# Fitting a minibinder to a DUF2017 family protein

This site on a DUF2017 family protein from Verrucomicrobiota mixes aliphatic and aromatic side chains with acidic ones. The chemical problem is to cover oily surface while accommodating carboxylates, which are costly to take out of water.

Target sequence: MKILPTLEGGLRIDTEDDGDWKLLQTITHDAVSCDEHLALRLGNLITDEQVAADWREYIIPDLEEAFHADLAHVASSIAAARVECGGGPGPLWITREDAFHWYGSLNQARLALEEIHQFGPSEDLSPMGIPPQSRNAFLRSQFYCAIQSLLLEHVMR

Starting minibinder, 85 residues: MIEKYKKLAKAFVKILKEFFPISSDEFFEYEEFIDSNDDPEDLIDFVTELAEEFLKIISKSPFSPIFKKIAKFFLKYLKKEAKEE

Backbone model:
Amino acid sequence: MKILPTLEGGLRIDTEDDGDWKLLQTITHDAVSCDEHLALRLGNLITDEQVAADWREYIIPDLEEAFHADLAHVASSIAAARVECGGGPGPLWITREDAFHWYGSLNQARLALEEIHQFGPSEDLSPMGIPPQSRNAFLRSQFYCAIQSLLLEHVMR
Amino acid sequence: MIEKYKKLAKAFVKILKEFFPISSDEFFEYEEFIDSNDDPEDLIDFVTELAEEFLKIISKSPFSPIFKKIAKFFLKYLKKEAKEE
Repeated sequence: MKILPTLEGGLRIDTEDDGDWKLLQTITHDAVSCDEHLALRLGNLITDEQVAADWREYIIPDLEEAFHADLAHVASSIAAARVECGGGPGPLWITREDAFHWYGSLNQARLALEEIHQFGPSEDLSPMGIPPQSRNAFLRSQFYCAIQSLLLEHVMR
Repeated sequence: MIEKYKKLAKAFVKILKEFFPISSDEFFEYEEFIDSNDDPEDLIDFVTELAEEFLKIISKSPFSPIFKKIAKFFLKYLKKEAKEE
């Protein structure tokens, strides 16, 4: 898999095999892998019960809608590109307009993996310091972070 | 009472990290500022300035309305707590 900037100010992901498509589809699967949805987990940071109750009533509905729209956008983009390539090698395009949907979806996936696996500060970690049962998830999290970095550098300036 | 302001400000910064590409160094600096600052008005100013900075970044994004709502939500409660000090 290669990820390159485009002349239109987006990214192109060049898939090389079926494993690349499966890895990309895992982004949105990881994002929803926690029992508690992200909007609710974010509310757990609020310790004042009155404020937390207001978060649940007034913020969660809109936030869940925004999070779901990101994931639906990314899942649709991956599925459509995979079909166009016949499941084989080929491009997936991330336009400038898509960038925030992709960035948000990658963040949701990383946070779900962090919630489940408790990696700690990822910049300071190597795969060998991660328990064997969590290493694949850690590598996926690093992959998602790498895509986010490319989006920041080339698309979301 | 200052701990309530710090917890609300930290919650905002953690949620901000979900919407924006905040590095671990930047995130650590934000939390360190909150932990070391005992003035509720400075915390309100910090959250206000941070929200304004990131709203400029996403002014064209479909996330701009929900983030604005979240920022107003936190500032409402931070200002409410300051009045009750």

All structures and outcomes here are computed, and none has been tested experimentally. Each variant is built on and compared with the incumbent, the best design so far. Residues belong to the binder unless marked as the target's.

## Helix 1, its following loop and helix 4

Is the L8F, F20K variant predicted to bind more strongly than the starting design?

Prediction: No, far more weakly. In helix 1, L8 grazes target V51, whereas F8 lies against target D48. In the loop, K20 loses the light touch of F20 on target Y103. A nonpolar ring may suit the carboxylate poorly, but either substitution could be responsible.

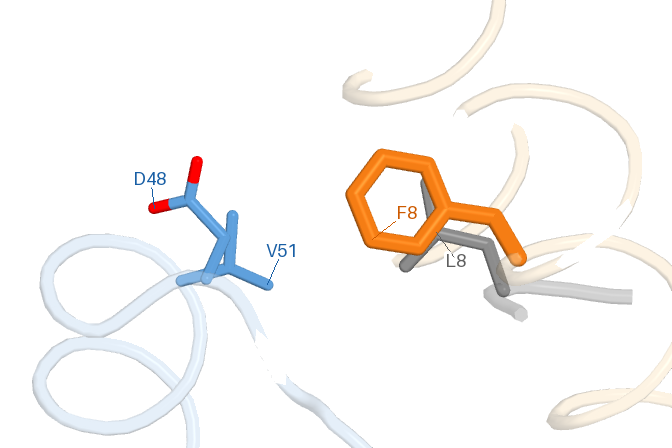
L8F near target D48 and V51, with the old side chain gray, the new one orange and target residues blue. Only one of the repeated predictions is pictured each time, with dashes for its possible hydrogen bonds; the text counts only contacts that most of the models share.

Tighter or looser predicted binding after K4L and P21N?

Prediction: Looser. Position 4 in helix 1, previously free of the target, now meets target D48. Loop residue P21 rests on target Y103 and L152, while N21 instead hydrogen-bonds to target R110. Contacts also shift elsewhere, obscuring the cause.

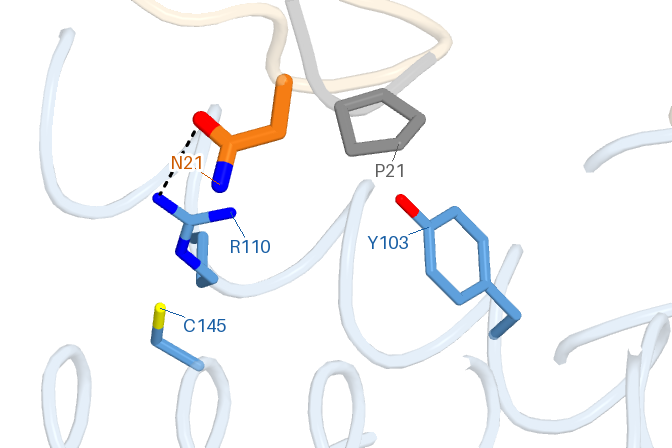
P21N near target Y103, R110 and C145, with the old binder laid onto the new pose.

What is the verdict on F19L with F63L: a help, a hindrance or neither for modelled binding?

Prediction: A help, and this variant becomes the incumbent. In helix 1, L19 keeps target F67 but releases target L63. In helix 4, F63 covers target A66, D70 and F100, while its replacement only brushes target A66. Binder A11 gains target I46. Smaller side chains may let the helices settle better, though neither substitution is tested alone.

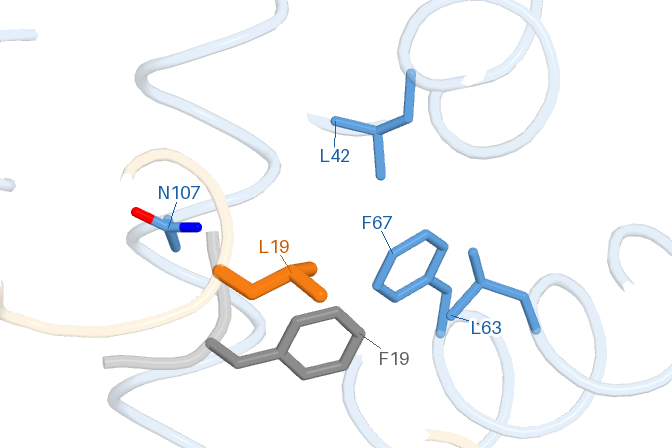
F19L among target L42, L63, F67 and N107.

## Helix 4 and its neighbors

Might the S61L, Y77F variant be expected to bind more poorly?

Prediction: Yes, poorer binding is expected. Loop position 61 stays against target F100. In helix 4, F77 still touches target V51 and D54 but lacks the hydroxyl that hydrogen-bonds to the latter. The cost need not come from that bond, since the loop leucine arrives at the same time.

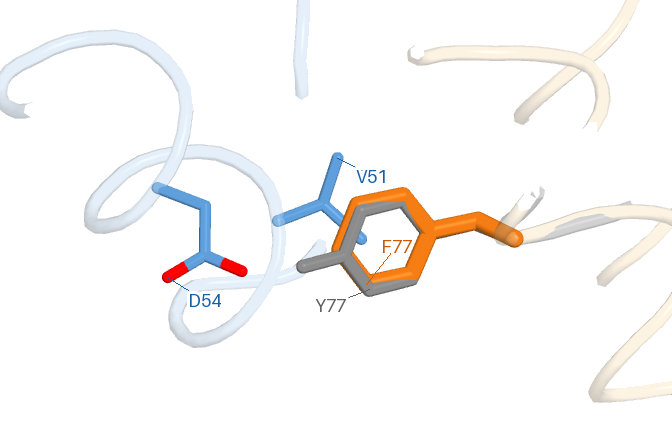
Y77F beside target V51 and D54.

Do A11L and I66L affect predicted binding?

Prediction: They seem to, and it weakens greatly. In helix 1, L11 adds target L45 to alanine's contact with target I46. In helix 4, L66 keeps target D62 and L63. Binder L8, S61 and I70 each lose a contact, suggesting that extra bulk or altered branching unseats other parts of the interface.

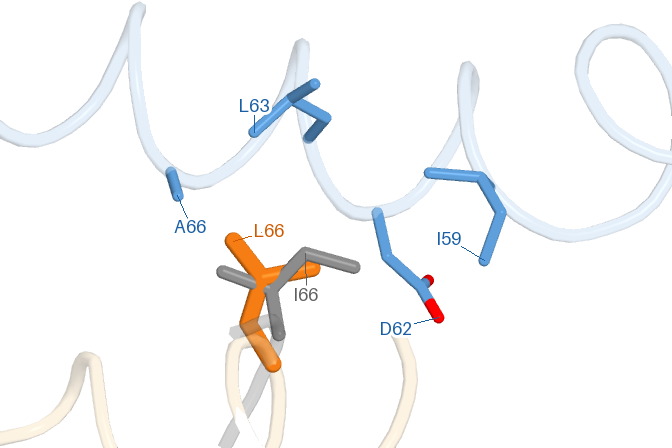
I66L among target I59, D62, L63 and A66.

Is the K7T, F73Y variant a stronger predicted binder than the incumbent?

Prediction: No, weaker. Position 7 in helix 1 skims target T47 either way. In helix 4, F73 nestles among target V51, D54, W55 and I59, whereas Y73 trades target V51 and W55 for target Y58. The hydroxyl may redirect the ring, but its share of the outcome is uncertain.

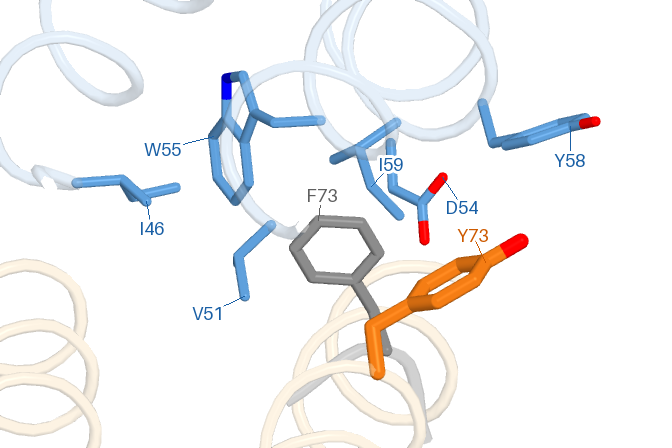
F73Y among target V51, D54, W55, Y58 and I59.

Tighter or looser modelled binding after P21N with F73Y?

Prediction: Neither, really, so the incumbent stays. Y73 retains only target D54. N21 leaves the proline's partners to hydrogen-bond with target R110 and Q148, and new backbone hydrogen bonds reach target Y103 and N107. These gains may offset the lost packing. Both substitutions appear in earlier losing variants, so context seems to matter.

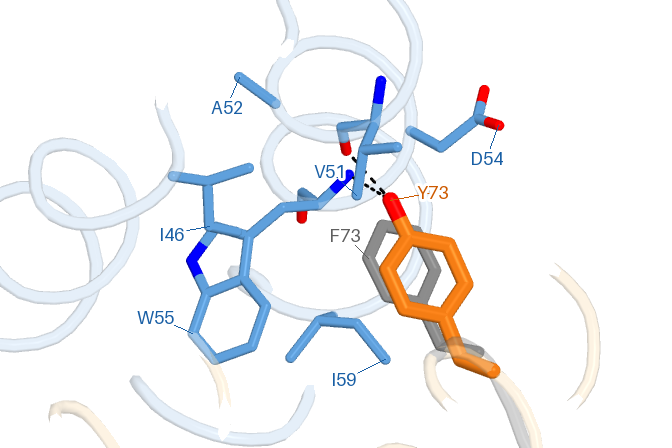
F73Y near target V51, A52, D54, W55 and I59.

Are I66K, I70A and F74I together a help, a hindrance or neither for predicted binding?

Prediction: A large hindrance. Along helix 4, K66 gives up target L63 and forms a salt bridge with target E65. A70 loses target W55 and scarcely reaches target I59, while I74 loses target I46. The new charge pair apparently cannot repay so much lost hydrophobic packing.

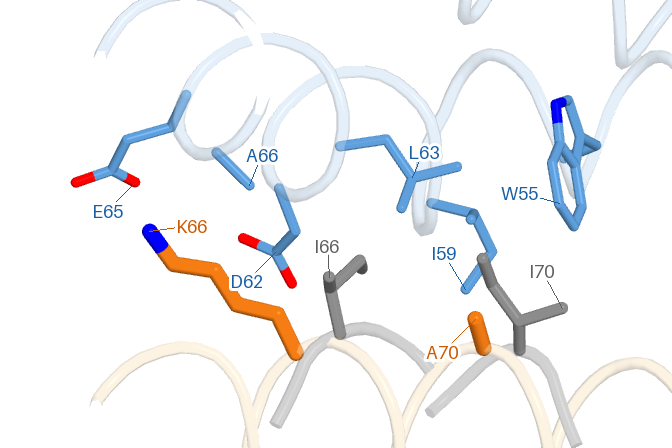
I66K and I70A near target W55, I59, D62, L63 and E65.

Should poorer binding be expected from K69F with F74M?

Prediction: Yes, it should be poorer. In helix 4, F69 keeps target I59 and packs against target Y58, but forfeits the lysine's salt bridge to target D62. M74 lets go of target I46. Either loss could plausibly contribute.

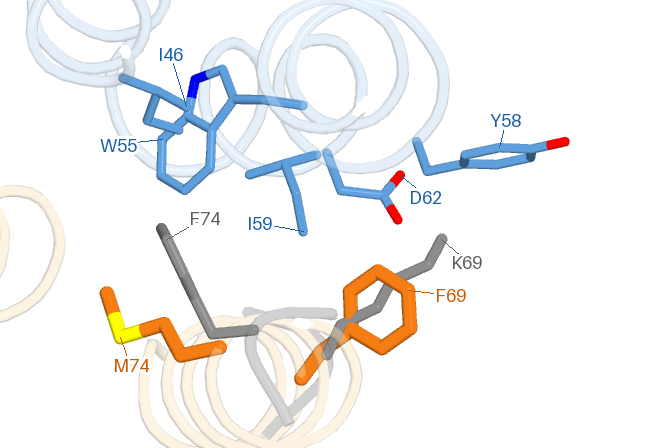
K69F and F74M near target I46, Y58, I59 and D62.

## Around target F100 and the adjoining surface

Do I57L, I58A and I66V change modelled binding?

Prediction: They don't appear to, and they are not kept. In helix 3, position 57 remains at the fringe of target F100, and A58 reduces the isoleucine's packing on that ring to a graze. V66 preserves contact with target D62 and L63, so a smaller beta-branched side chain seems adequate there.

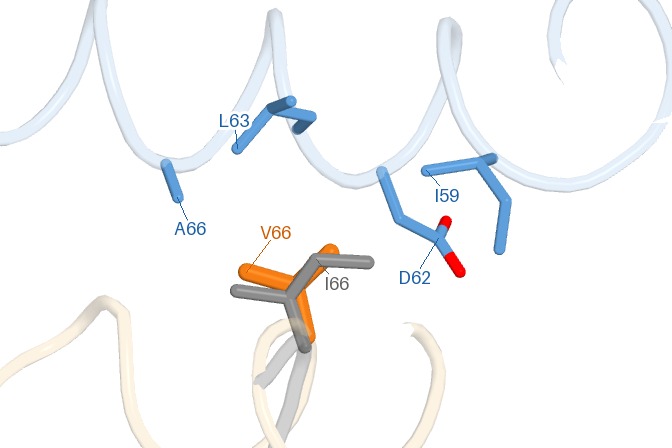
I66V among target I59, D62, L63 and A66.

Is the E18L, S24N, S61N variant predicted to bind more strongly than the incumbent?

Prediction: Yes, more strongly, and all three substitutions carry forward. In helix 1, L18 keeps the glutamate's contacts with target L42 and L111 and its backbone hydrogen bond to target N107. N24 in helix 2 loses a hydrogen bond to target E123. N61 stays on target F100, joined by binder P62. Removing a charge from between two leucines is a plausible source of the gain, though no variant isolates it.

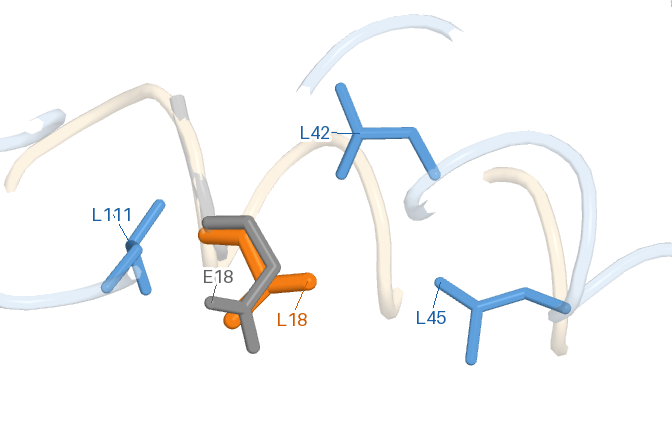
E18L beside target L42, L45 and L111.

Tighter or looser predicted binding after I58L and K69L?

Prediction: Looser than the new incumbent. Position 58 goes from no lasting contact to a faint one with target F100. L69 still touches target I59, but can neither form the salt bridge to target D62 nor hydrogen-bond to the backbone of target Y58. Neighboring I70 also loses packing. Again, the lysine's charged tip seems useful.

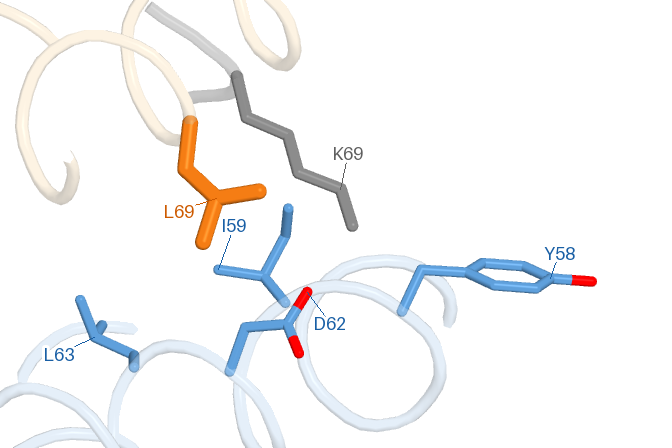
K69L near target Y58, I59, D62 and L63.

## The center and edges of the helix 4 face

What is the verdict on K7D, K60D and I66R for modelled binding: help, hindrance or neither?

Prediction: A hindrance. D7 turns a light contact with target T47 into a hydrogen bond, and loop residue D60 loses a marginal touch on target F100. R66 leaves target D62 and L63 for target A66 and a salt bridge with target D70. Binder K69 and I70 each lose an interaction, perhaps outweighing the polar gains.

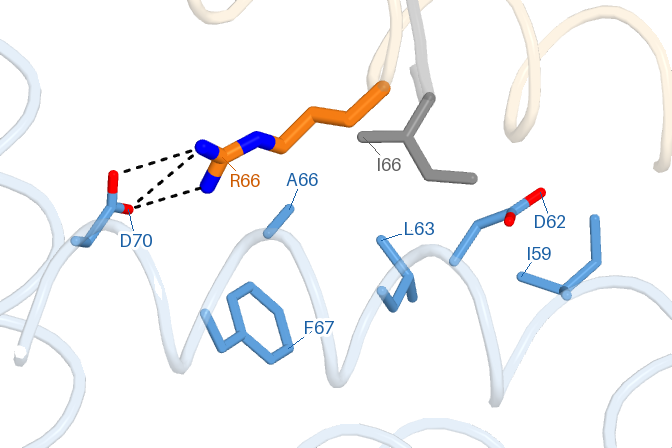
I66R near target D62, L63, A66 and D70.

Might the Y5S, Y77Q variant be expected to bind more poorly?

Prediction: No, binding should be similar, and the incumbent stays. Position 5 in helix 1 makes no lasting target contact in either form. Q77 keeps target V51 but drops both packing and hydrogen bonding with target D54, suggesting that this bond is dispensable.

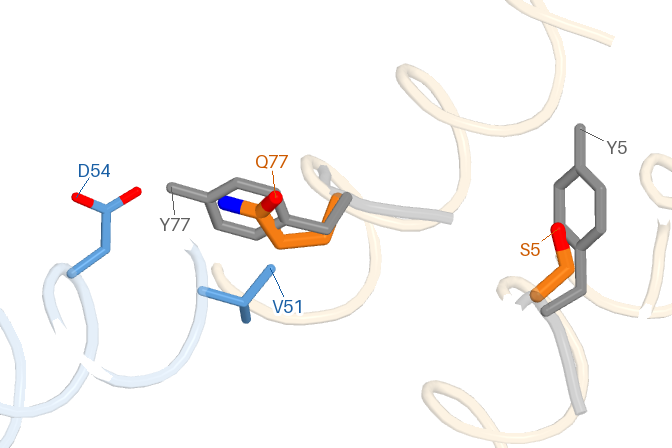
Y77Q and Y5S, shown with target V51 and D54.

Do K14V, I70E and F73M affect predicted binding?

Prediction: They seem to, and it weakens sharply. In the incumbent, K14 in helix 1 touches target L45, while I70 and F73 share target W55 and I59. The variant cannot be placed reliably, so its contacts are unknown. Burying a glutamate in an oily patch flanked by acids is one possible cause.

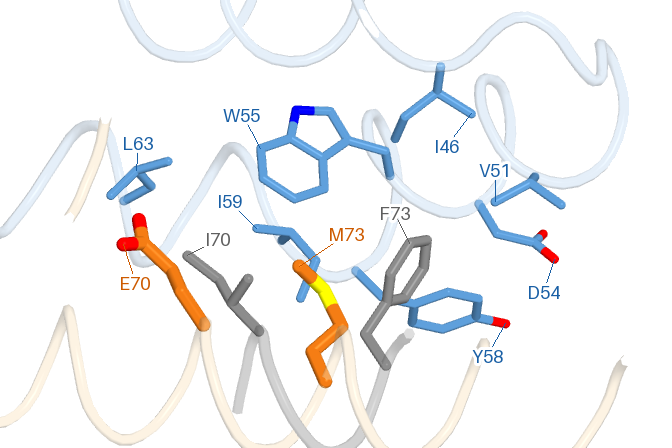
F73M and I70E near target V51, W55, I59 and L63, with the variant laid onto the earlier design's pose.

Is the I57R, I66R variant a stronger predicted binder than the incumbent?

Prediction: No, weaker. Position 57, previously out of contact, just reaches target R157. R66 keeps target L63, leaves target D62, adds target A66 and F67, and pairs with target D70. Once more K69 loses its hydrogen bond and I70 loses target I59, so the long arginine may disturb its neighbors.

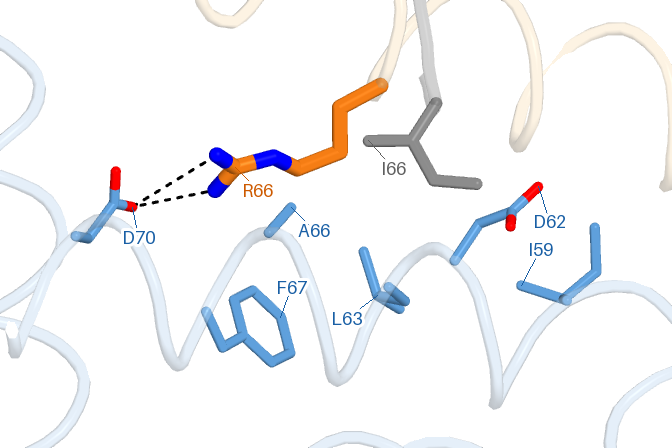
I66R near target D62, L63, A66, F67 and D70.

## What this target wants

The best design carries F19L and F63L plus E18L, S24N and S61N. It is predicted to bind far better than the start, with a confidently modelled interface.

Final sequence: MIEKYKKLAKAFVKILKLLFPISNDEFFEYEEFIDSNDDPEDLIDFVTELAEEFLKIISKNPLSPIFKKIAKFFLKYLKKEAKEE

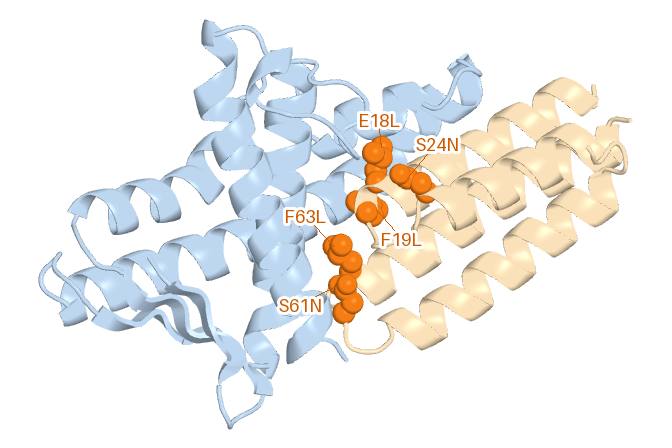
The whole final complex, with the target pale blue, the binder pale orange and side chains that differ from the start as orange spheres.

The predictions favor hydrophobic faces on helices 1 and 4. Aliphatic I15, L18 and L19 together cover target L42, W55, F67 and L111. Helix 4 does best with isoleucine or valine at 66, isoleucine at 70 and phenylalanines at 73 and 74, spanning target I46, V51, W55, I59 and L63. Lysine at 69 complements target D62, while position 77 appears to tolerate glutamine.

The predictions discourage extra bulk at 8 and 11, charges at 66 and 70, a nonpolar residue at 69, and thinner packing at 70 and 74. Because the substitutions come in groups, each preference remains an inference, but preserving fitted nonpolar contacts generally fares better than trading them for new salt bridges.